A minibinder against a Chromobacterium universal stress protein

A proline leads into an exposed strand of the universal stress protein from Chromobacterium, its nonpolar ring lying beside backbone groups free to pair with another strand. This site was the target of a 70-residue minibinder and a ranked series of its variants. All structures were predicted and all binding outcomes inferred from them, with nothing measured.

Target sequence: MYSHIIAAIDGSNNSDKALNEAIRLAKFADSRLTLIHIASLRDLAVDSLGVYAGDPGYDLVLKQGEEALARAQQIARNAGLTNVISHMEKSWEGGHDLADLLLGYARSQQASLIVLGTHGRSGLAHLFLGSFAEDVLRRSHLPLLVVRSQDDDDISVD

Starting binder sequence: SDRDRVGAILRLAIEVFEKAIEGPELGIASATVPFEDRTFTFVFRPNPETIEAKARRLLRETERLLAELQ

Here is the predicted structure of the unmutated complex.
């Protein structure tokens, strides 16, 4: 189970908290850790003009994903984990495709555990992170660890 | 500590694998535990054709890791 851990990375604080738990597991179990980012290009694809090479929105989405992975890799290396790699997938469809890409990659790499954080990169995007996490939960045949900050759970709406 | 957090996750995984063995007709096993500033949810949906054998193997592997931690 613990030979190859995949951690989903979106650059958010919740993603970082999940990453730290994945790093702790990987260090103890002497695991390979893969940091994966699924870059969603769906919002660009619904533009009537389409998306093409040199589009500033395309470049920004990819740059943000690359920066999130680079930061996550630095966190893992600073914690003393050396068996760590990064991977990015691109999703034009969004929605269920995000989970399909994650699970497809995990299967192709013979991953044994997936680690997810909740709430993602945006406070108002909790629904999208909920949909992604829900899709992974419903469809994965790999063990899943979902990490949620209690500070986020304890925040009163009042 | 890091050891306490890893231990909490491994005990949670053991609970989930035991549930998967005891209630195979559900097709999914999960449990949640709060730990300090985190909430951990562990989920396992094994393939129906291999559910018991896979769950027992993962249970034994996890128990071994927990014993090494202590």
């Amino acid at each position: 189970m613990y030979s190859h851990i995949i951690a989903a990375i979106d650059g958010s604080n919740n993603s970082d908290k999940a990453l730290n738990e994945a790093i702790r597991l990987a260090k103890f179990a002497d695991s390979r850790l893969t940091l994966i980012h699924i870059a969603s290009l769906r919002d660009l694809a619904v533009d009537s003009l389409g998306v093409y090479a040199g589009d500033p929105g395309y470049d920004l989405v990819l740059k943000q994903g690359e920066e999130a992975l680079a930061r996550a890799q630095q966190i893992a290396r600073n914690a003393g984990l050396t068996n760590v790699i990064s991977h990015m997938e691109k999703s034009w469809e969004g929605g269920h495709d995000l989970a399909d890409l994650l699970l497809g990659y995990a299967r192709s790499q013979q991953a044994s555990l997936i680690v997810l954080g909740t709430h993602g990169r945006s406070g108002l995007a909790h629904l999208f992170l909920g949909s992604f996490a829900e899709d992974v939960l419903r469809r994965s045949h790999l063990p899943l660890l979902v990490v949620r900050s209690q500070d986020d759970d304890d925040i009163s709406v009042d | 500590s890091d050891r306490d957090r890893v231990g909490a996750i491994l005990r949670l995984a053991i609970e989930v694998f035991e549930k998967a063995i005891e209630g195979p007709e559900l097709g999914i096993a999960s449990a949640t535990v709060p730990f300090e500033d985190r909430t951990f949810t562990f989920v396992f949906r094994p393939n129906p054709e291999t559910i018991e054998a896979k769950a027992r193997r993962l249970l034994r592997e996890t128990e071994r890791l927990l014993a090494e931690l202590q």

The binder's second strand paired with target L144, V146 and R148, while binder F17, F42 and F44 surrounded the proline, P143. The binder's first helix lay across target R24, L25 and F28, and its second reached target M1, Y2 and F28.

The first design, E61M in the second helix, was predicted to improve binding and became the running best. Glutamate had touched target M1 and hydrogen-bonded to its backbone. Methionine kept only the packing, which suggests that a nonpolar contact sufficed there. Binder R38 and T39 also gained hydrogen bonds to target Q150.

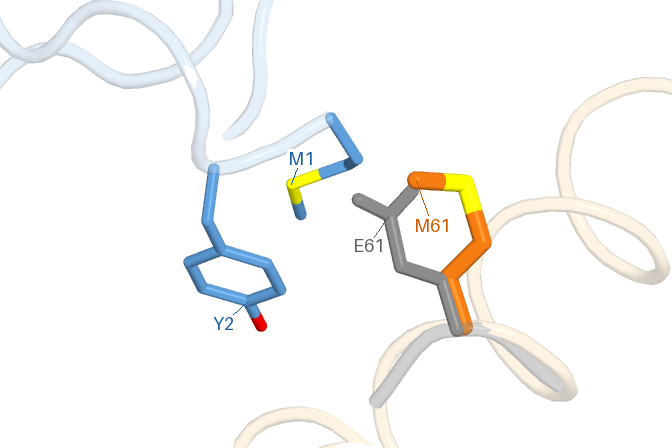
E61M near target M1 and Y2, with the old side chain gray, the new one orange and target residues blue. Dashes in these pictures mark polar contacts in a single prediction; the text goes by what most predictions agree on, which may be fewer bonds.

R45E, in the loop after the second strand, was computed to be unfavorable. Glutamate preserved the backbone hydrogen bond to target H141 and lay against target L137 and R138. Unlike arginine, it could not donate a side-chain hydrogen bond to the R138 backbone, and it no longer packed against H141, both plausible costs.

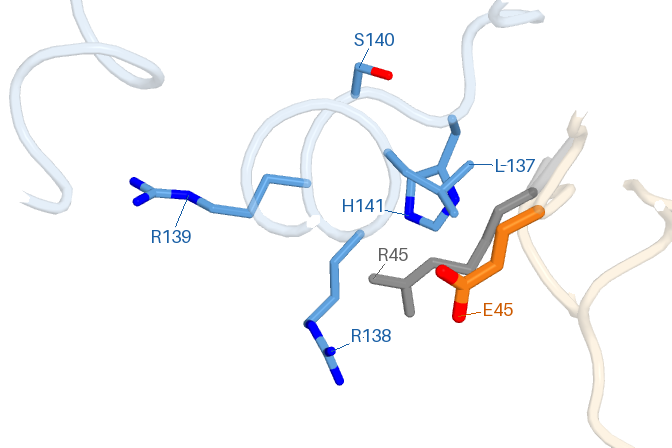
R45E beside target residues L137 through H141.

D2K/R38Y/T41W left predicted binding about the same and was not kept. Binder positions 2 and 38 gave up salt bridges to target R24 and E21, respectively. The tyrosine rested against target K17, E21, V147 and S149, and the tryptophan reached target L129, L137 and V146. Added packing may have offset the lost charge pairs.

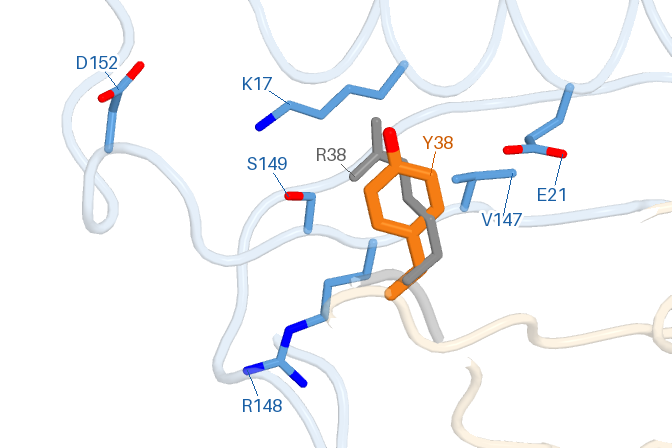
R38Y among target K17, E21, V147 and S149.

E36G/F40I/T41E was expected to bind about as well as the running best, which stayed in place. On the pairing strand, isoleucine held target L145 but lost phenylalanine's contacts with target E21 and V147, while the new glutamate formed a possibly compensating salt bridge with target R148. Binder loop position 36 had scarcely met the target.

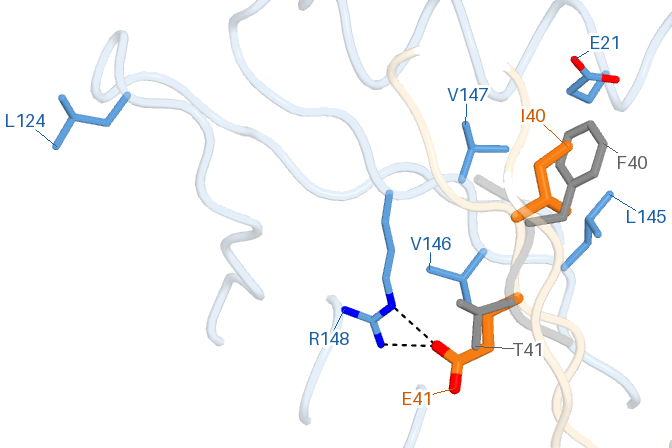
T41E and F40I near target E21, L145, V147 and R148.

F40N/V43E/L69F brought a large predicted loss. The binder could not be placed reliably, so its new contacts were unknown. Previously, binder F40 had covered target E21, L145 and V147, V43 had met target L137, and L69 target F28. Making two nonpolar strand positions polar was a likely cause, although no edit was isolated.

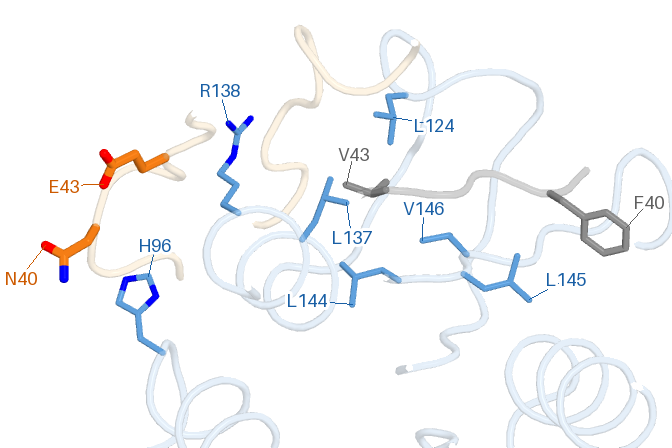
F40N and V43E laid onto the earlier pose, near target L137, L144 and L145.

L10M/R38Y/L58I was expected to be a far weaker binder, and its placement was uncertain. Binder L10 and L58, one on each helix, had touched target Y2 and M1, while R38 had paired with target E21. Since R38Y had been tolerated in other company, suspicion fell on the reshaped helix side chains, without proof against either.

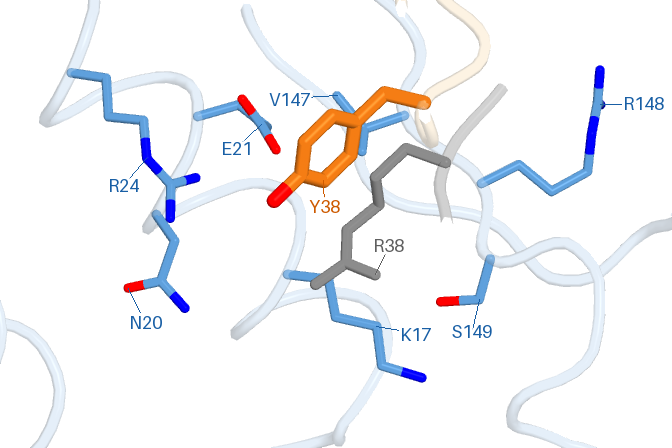
R38Y laid onto the earlier pose, near target K17, E21 and V147.

N47I, in the loop after the pairing strand, was predicted to impair binding. Asparagine had only grazed target H141, whereas isoleucine packed against it, and binder V6 lost contact with target L25. These small shifts did not clearly explain the result.

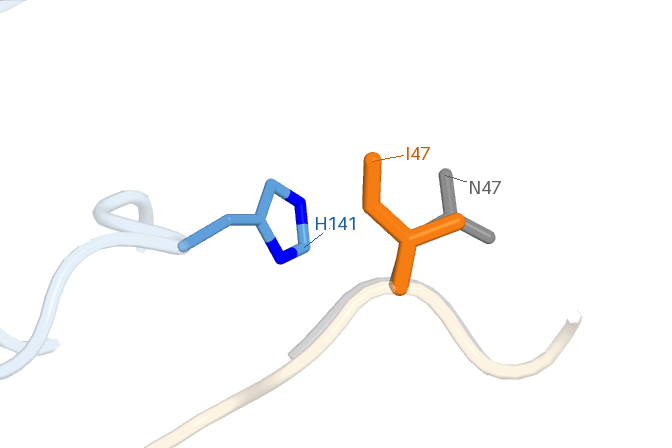
N47I beside target H141.

K54L, in the second helix, was computed to be strongly unfavorable and yielded no dependable arrangement of the complex. Lysine had made only glancing contact with target H141, so its contacts could not account for so large an effect.

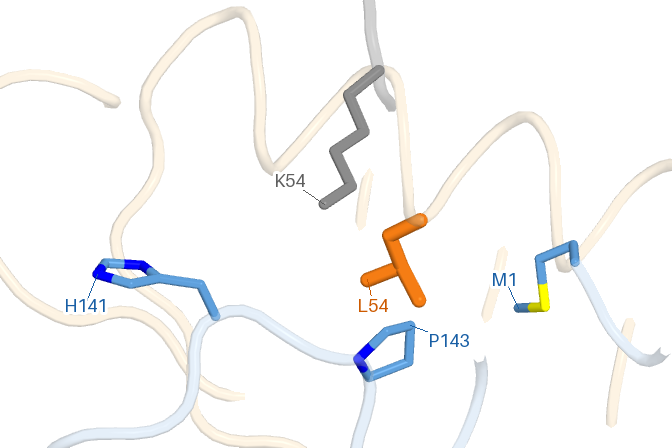
K54L laid onto the earlier pose, near target M1, H141 and P143.

With R45L, the design was expected to be a weaker binder. Leucine touched target R138 and R139 and retained the backbone bond to target H141. Like glutamate, however, it lost the bond to the R138 backbone and the packing on H141. This pointed to arginine's own interactions as the reason, beyond any penalty for reversing its charge.

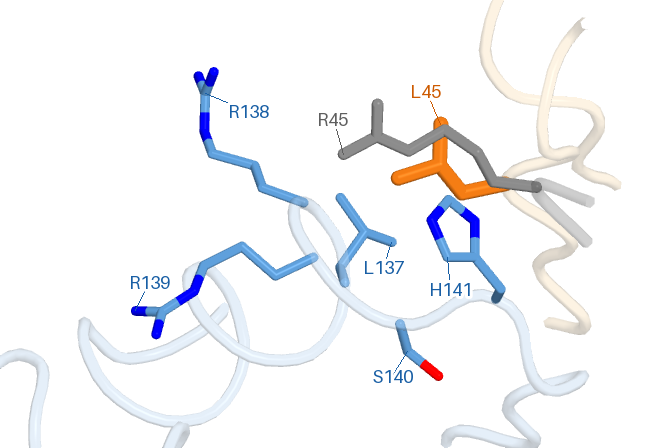
R45L beside target residues L137 through H141.

F40D gave a predicted loss. Aspartate still touched target L145, but gave up target V147 and put a negative charge near target E21. Binder F42 also lost its contact with L145. Repulsion and poorer cover of the nonpolar patch probably both contributed.

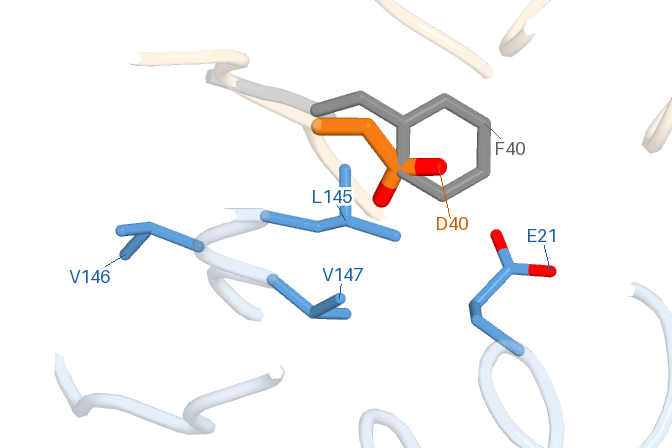
F40D near target E21, L145 and V147.

T62W, in the second helix, was computed to be favorable and joined E61M in the running best. Threonine had touched and hydrogen-bonded to target Y2, whereas tryptophan reached target L113. Binder L58 gained contact with target P143, while binder V6, L10 and F17 lost target L25, Y2 and M1, respectively. Burying the large ring against a leucine apparently outweighed those losses.

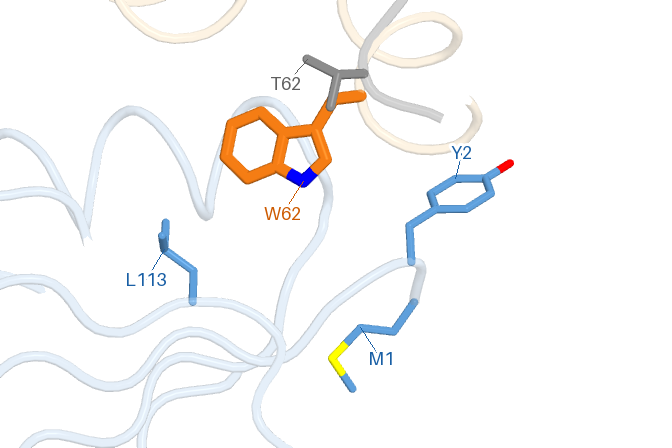
T62W among target M1, Y2 and L113.

R5A/E22A/K54E produced a predicted gain, and all three helix edits were carried forward. Binder R5 had formed a salt bridge with target E21 but sat near the like charge of target R24, and alanine removed both interactions. Position 22 had no steady target contact before or after, and position 54 lost its faint ones. Relief of repulsion may have helped, but binder R38 now approached R24, and no single edit could be credited.

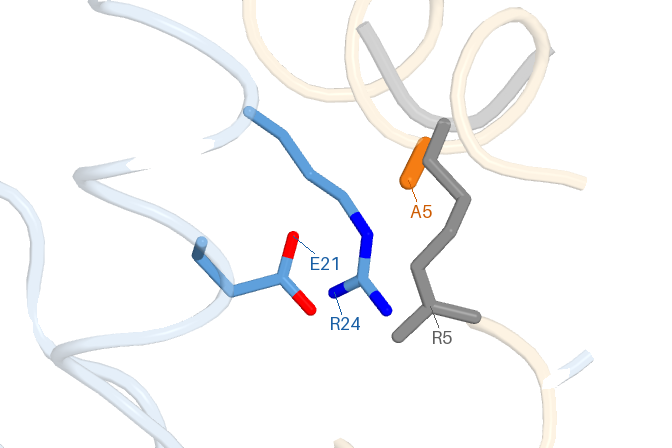
R5A near target E21 and R24.

N47L made little difference to predicted binding and was set aside. In this running best, asparagine already lay against target H141, and leucine did the same. The contrast with isoleucine might reflect that residue's branching next to the backbone, or the edits adopted in between.

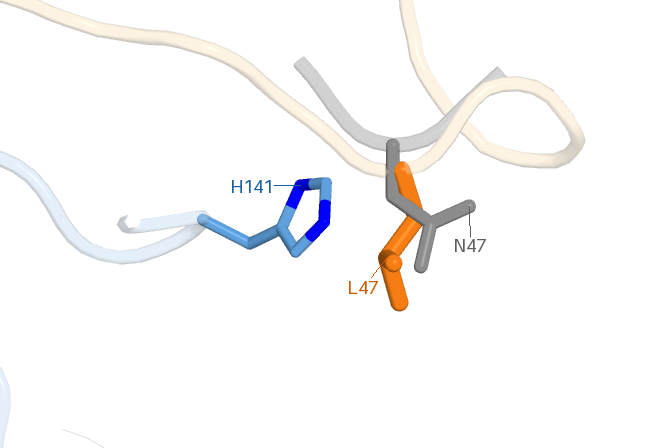
N47L beside target H141.

D37L/F40M/T41Y was predicted to impair binding. Leucine gained a backbone hydrogen bond with target Q150, and tyrosine reached target L124 and L127 and bonded to target R148. Methionine, however, touched only target E21, giving up target L145 and V147. Losing the phenylalanine may have outweighed the additions, though the edits were not separated.

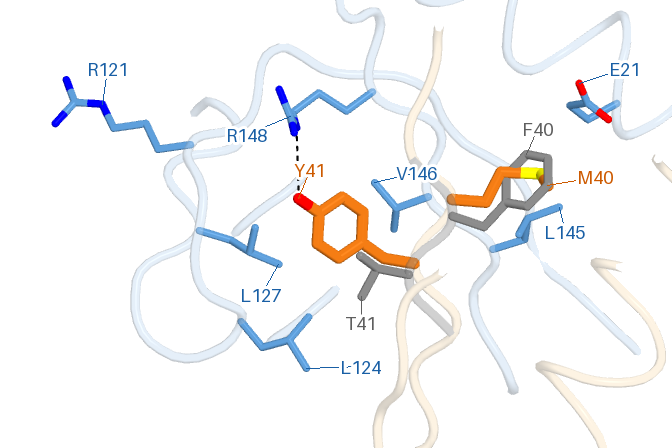
T41Y and F40M near target E21, L124, L127, L145 and R148.

F44Y, on the pairing strand, was computed to be roughly neutral and was not adopted. Either ring rested on target P143, and the added hydroxyl found no target partner.

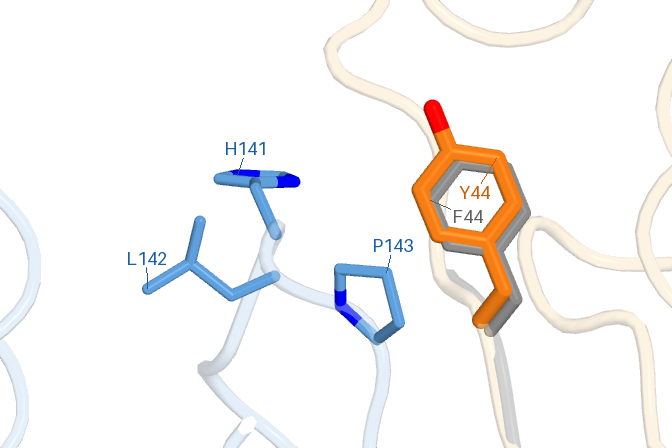
F44Y beside target H141, L142 and P143.

E68P, near the end of the second helix, brought no clear predicted change, and the running best stood. Glutamate's marginal contact with target F28 disappeared, as did the packing of binder L65 on that ring. Proline usually disrupts helices, but perhaps cost little so near the terminus.

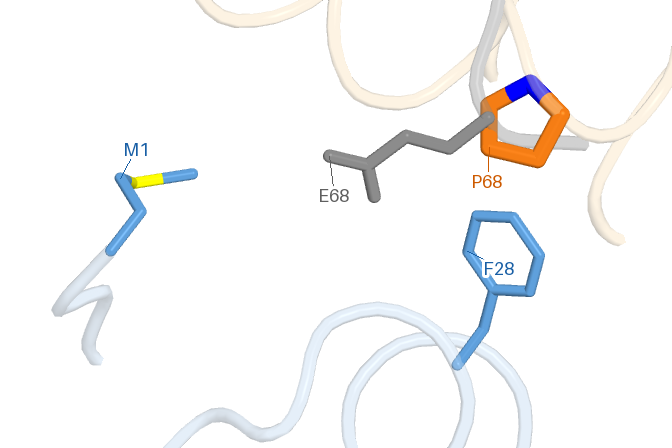
E68P near target M1 and F28.

The best design overall carried R5A/E22A/K54E/E61M/T62W. It was expected to be a far stronger binder than the start, and its interface was predicted with confidence.

Final binder sequence: SDRDAVGAILRLAIEVFEKAIAGPELGIASATVPFEDRTFTFVFRPNPETIEAEARRLLRMWERLLAELQ

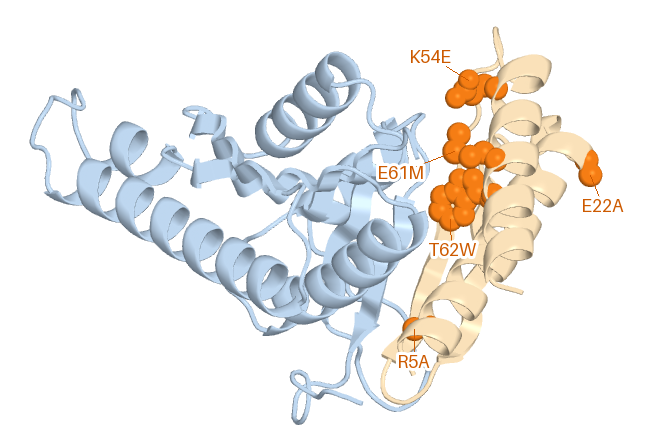
The final complex, with the target pale blue, the binder pale orange and side chains that differ from the start as orange spheres.

Against this target, the predictions favored a strand paired through the backbone of binder positions 39, 41 and 43, with phenylalanine at 40 covering target L145 and V147 and aromatic rings at 17, 42 and 44 around target P143. They favored arginine at binder position 45 to bond with the target backbone, tryptophan at 62 against target L113, and methionine over glutamate at 61. The best design also retained nonpolar helix contacts with target L25 and F28, and salt bridges from binder D2 and R38 to target R24 and E21.

The predictions argued against aspartate at binder position 40, glutamate or leucine at 45, isoleucine at 47 and leucine at 54. Combined edits warned, less specifically, against making positions 40 and 43 polar or reshaping the leucines at 10 and 58. Extra contacts along the strand brought no predicted gain in designs that also gave up existing salt bridges or nonpolar packing.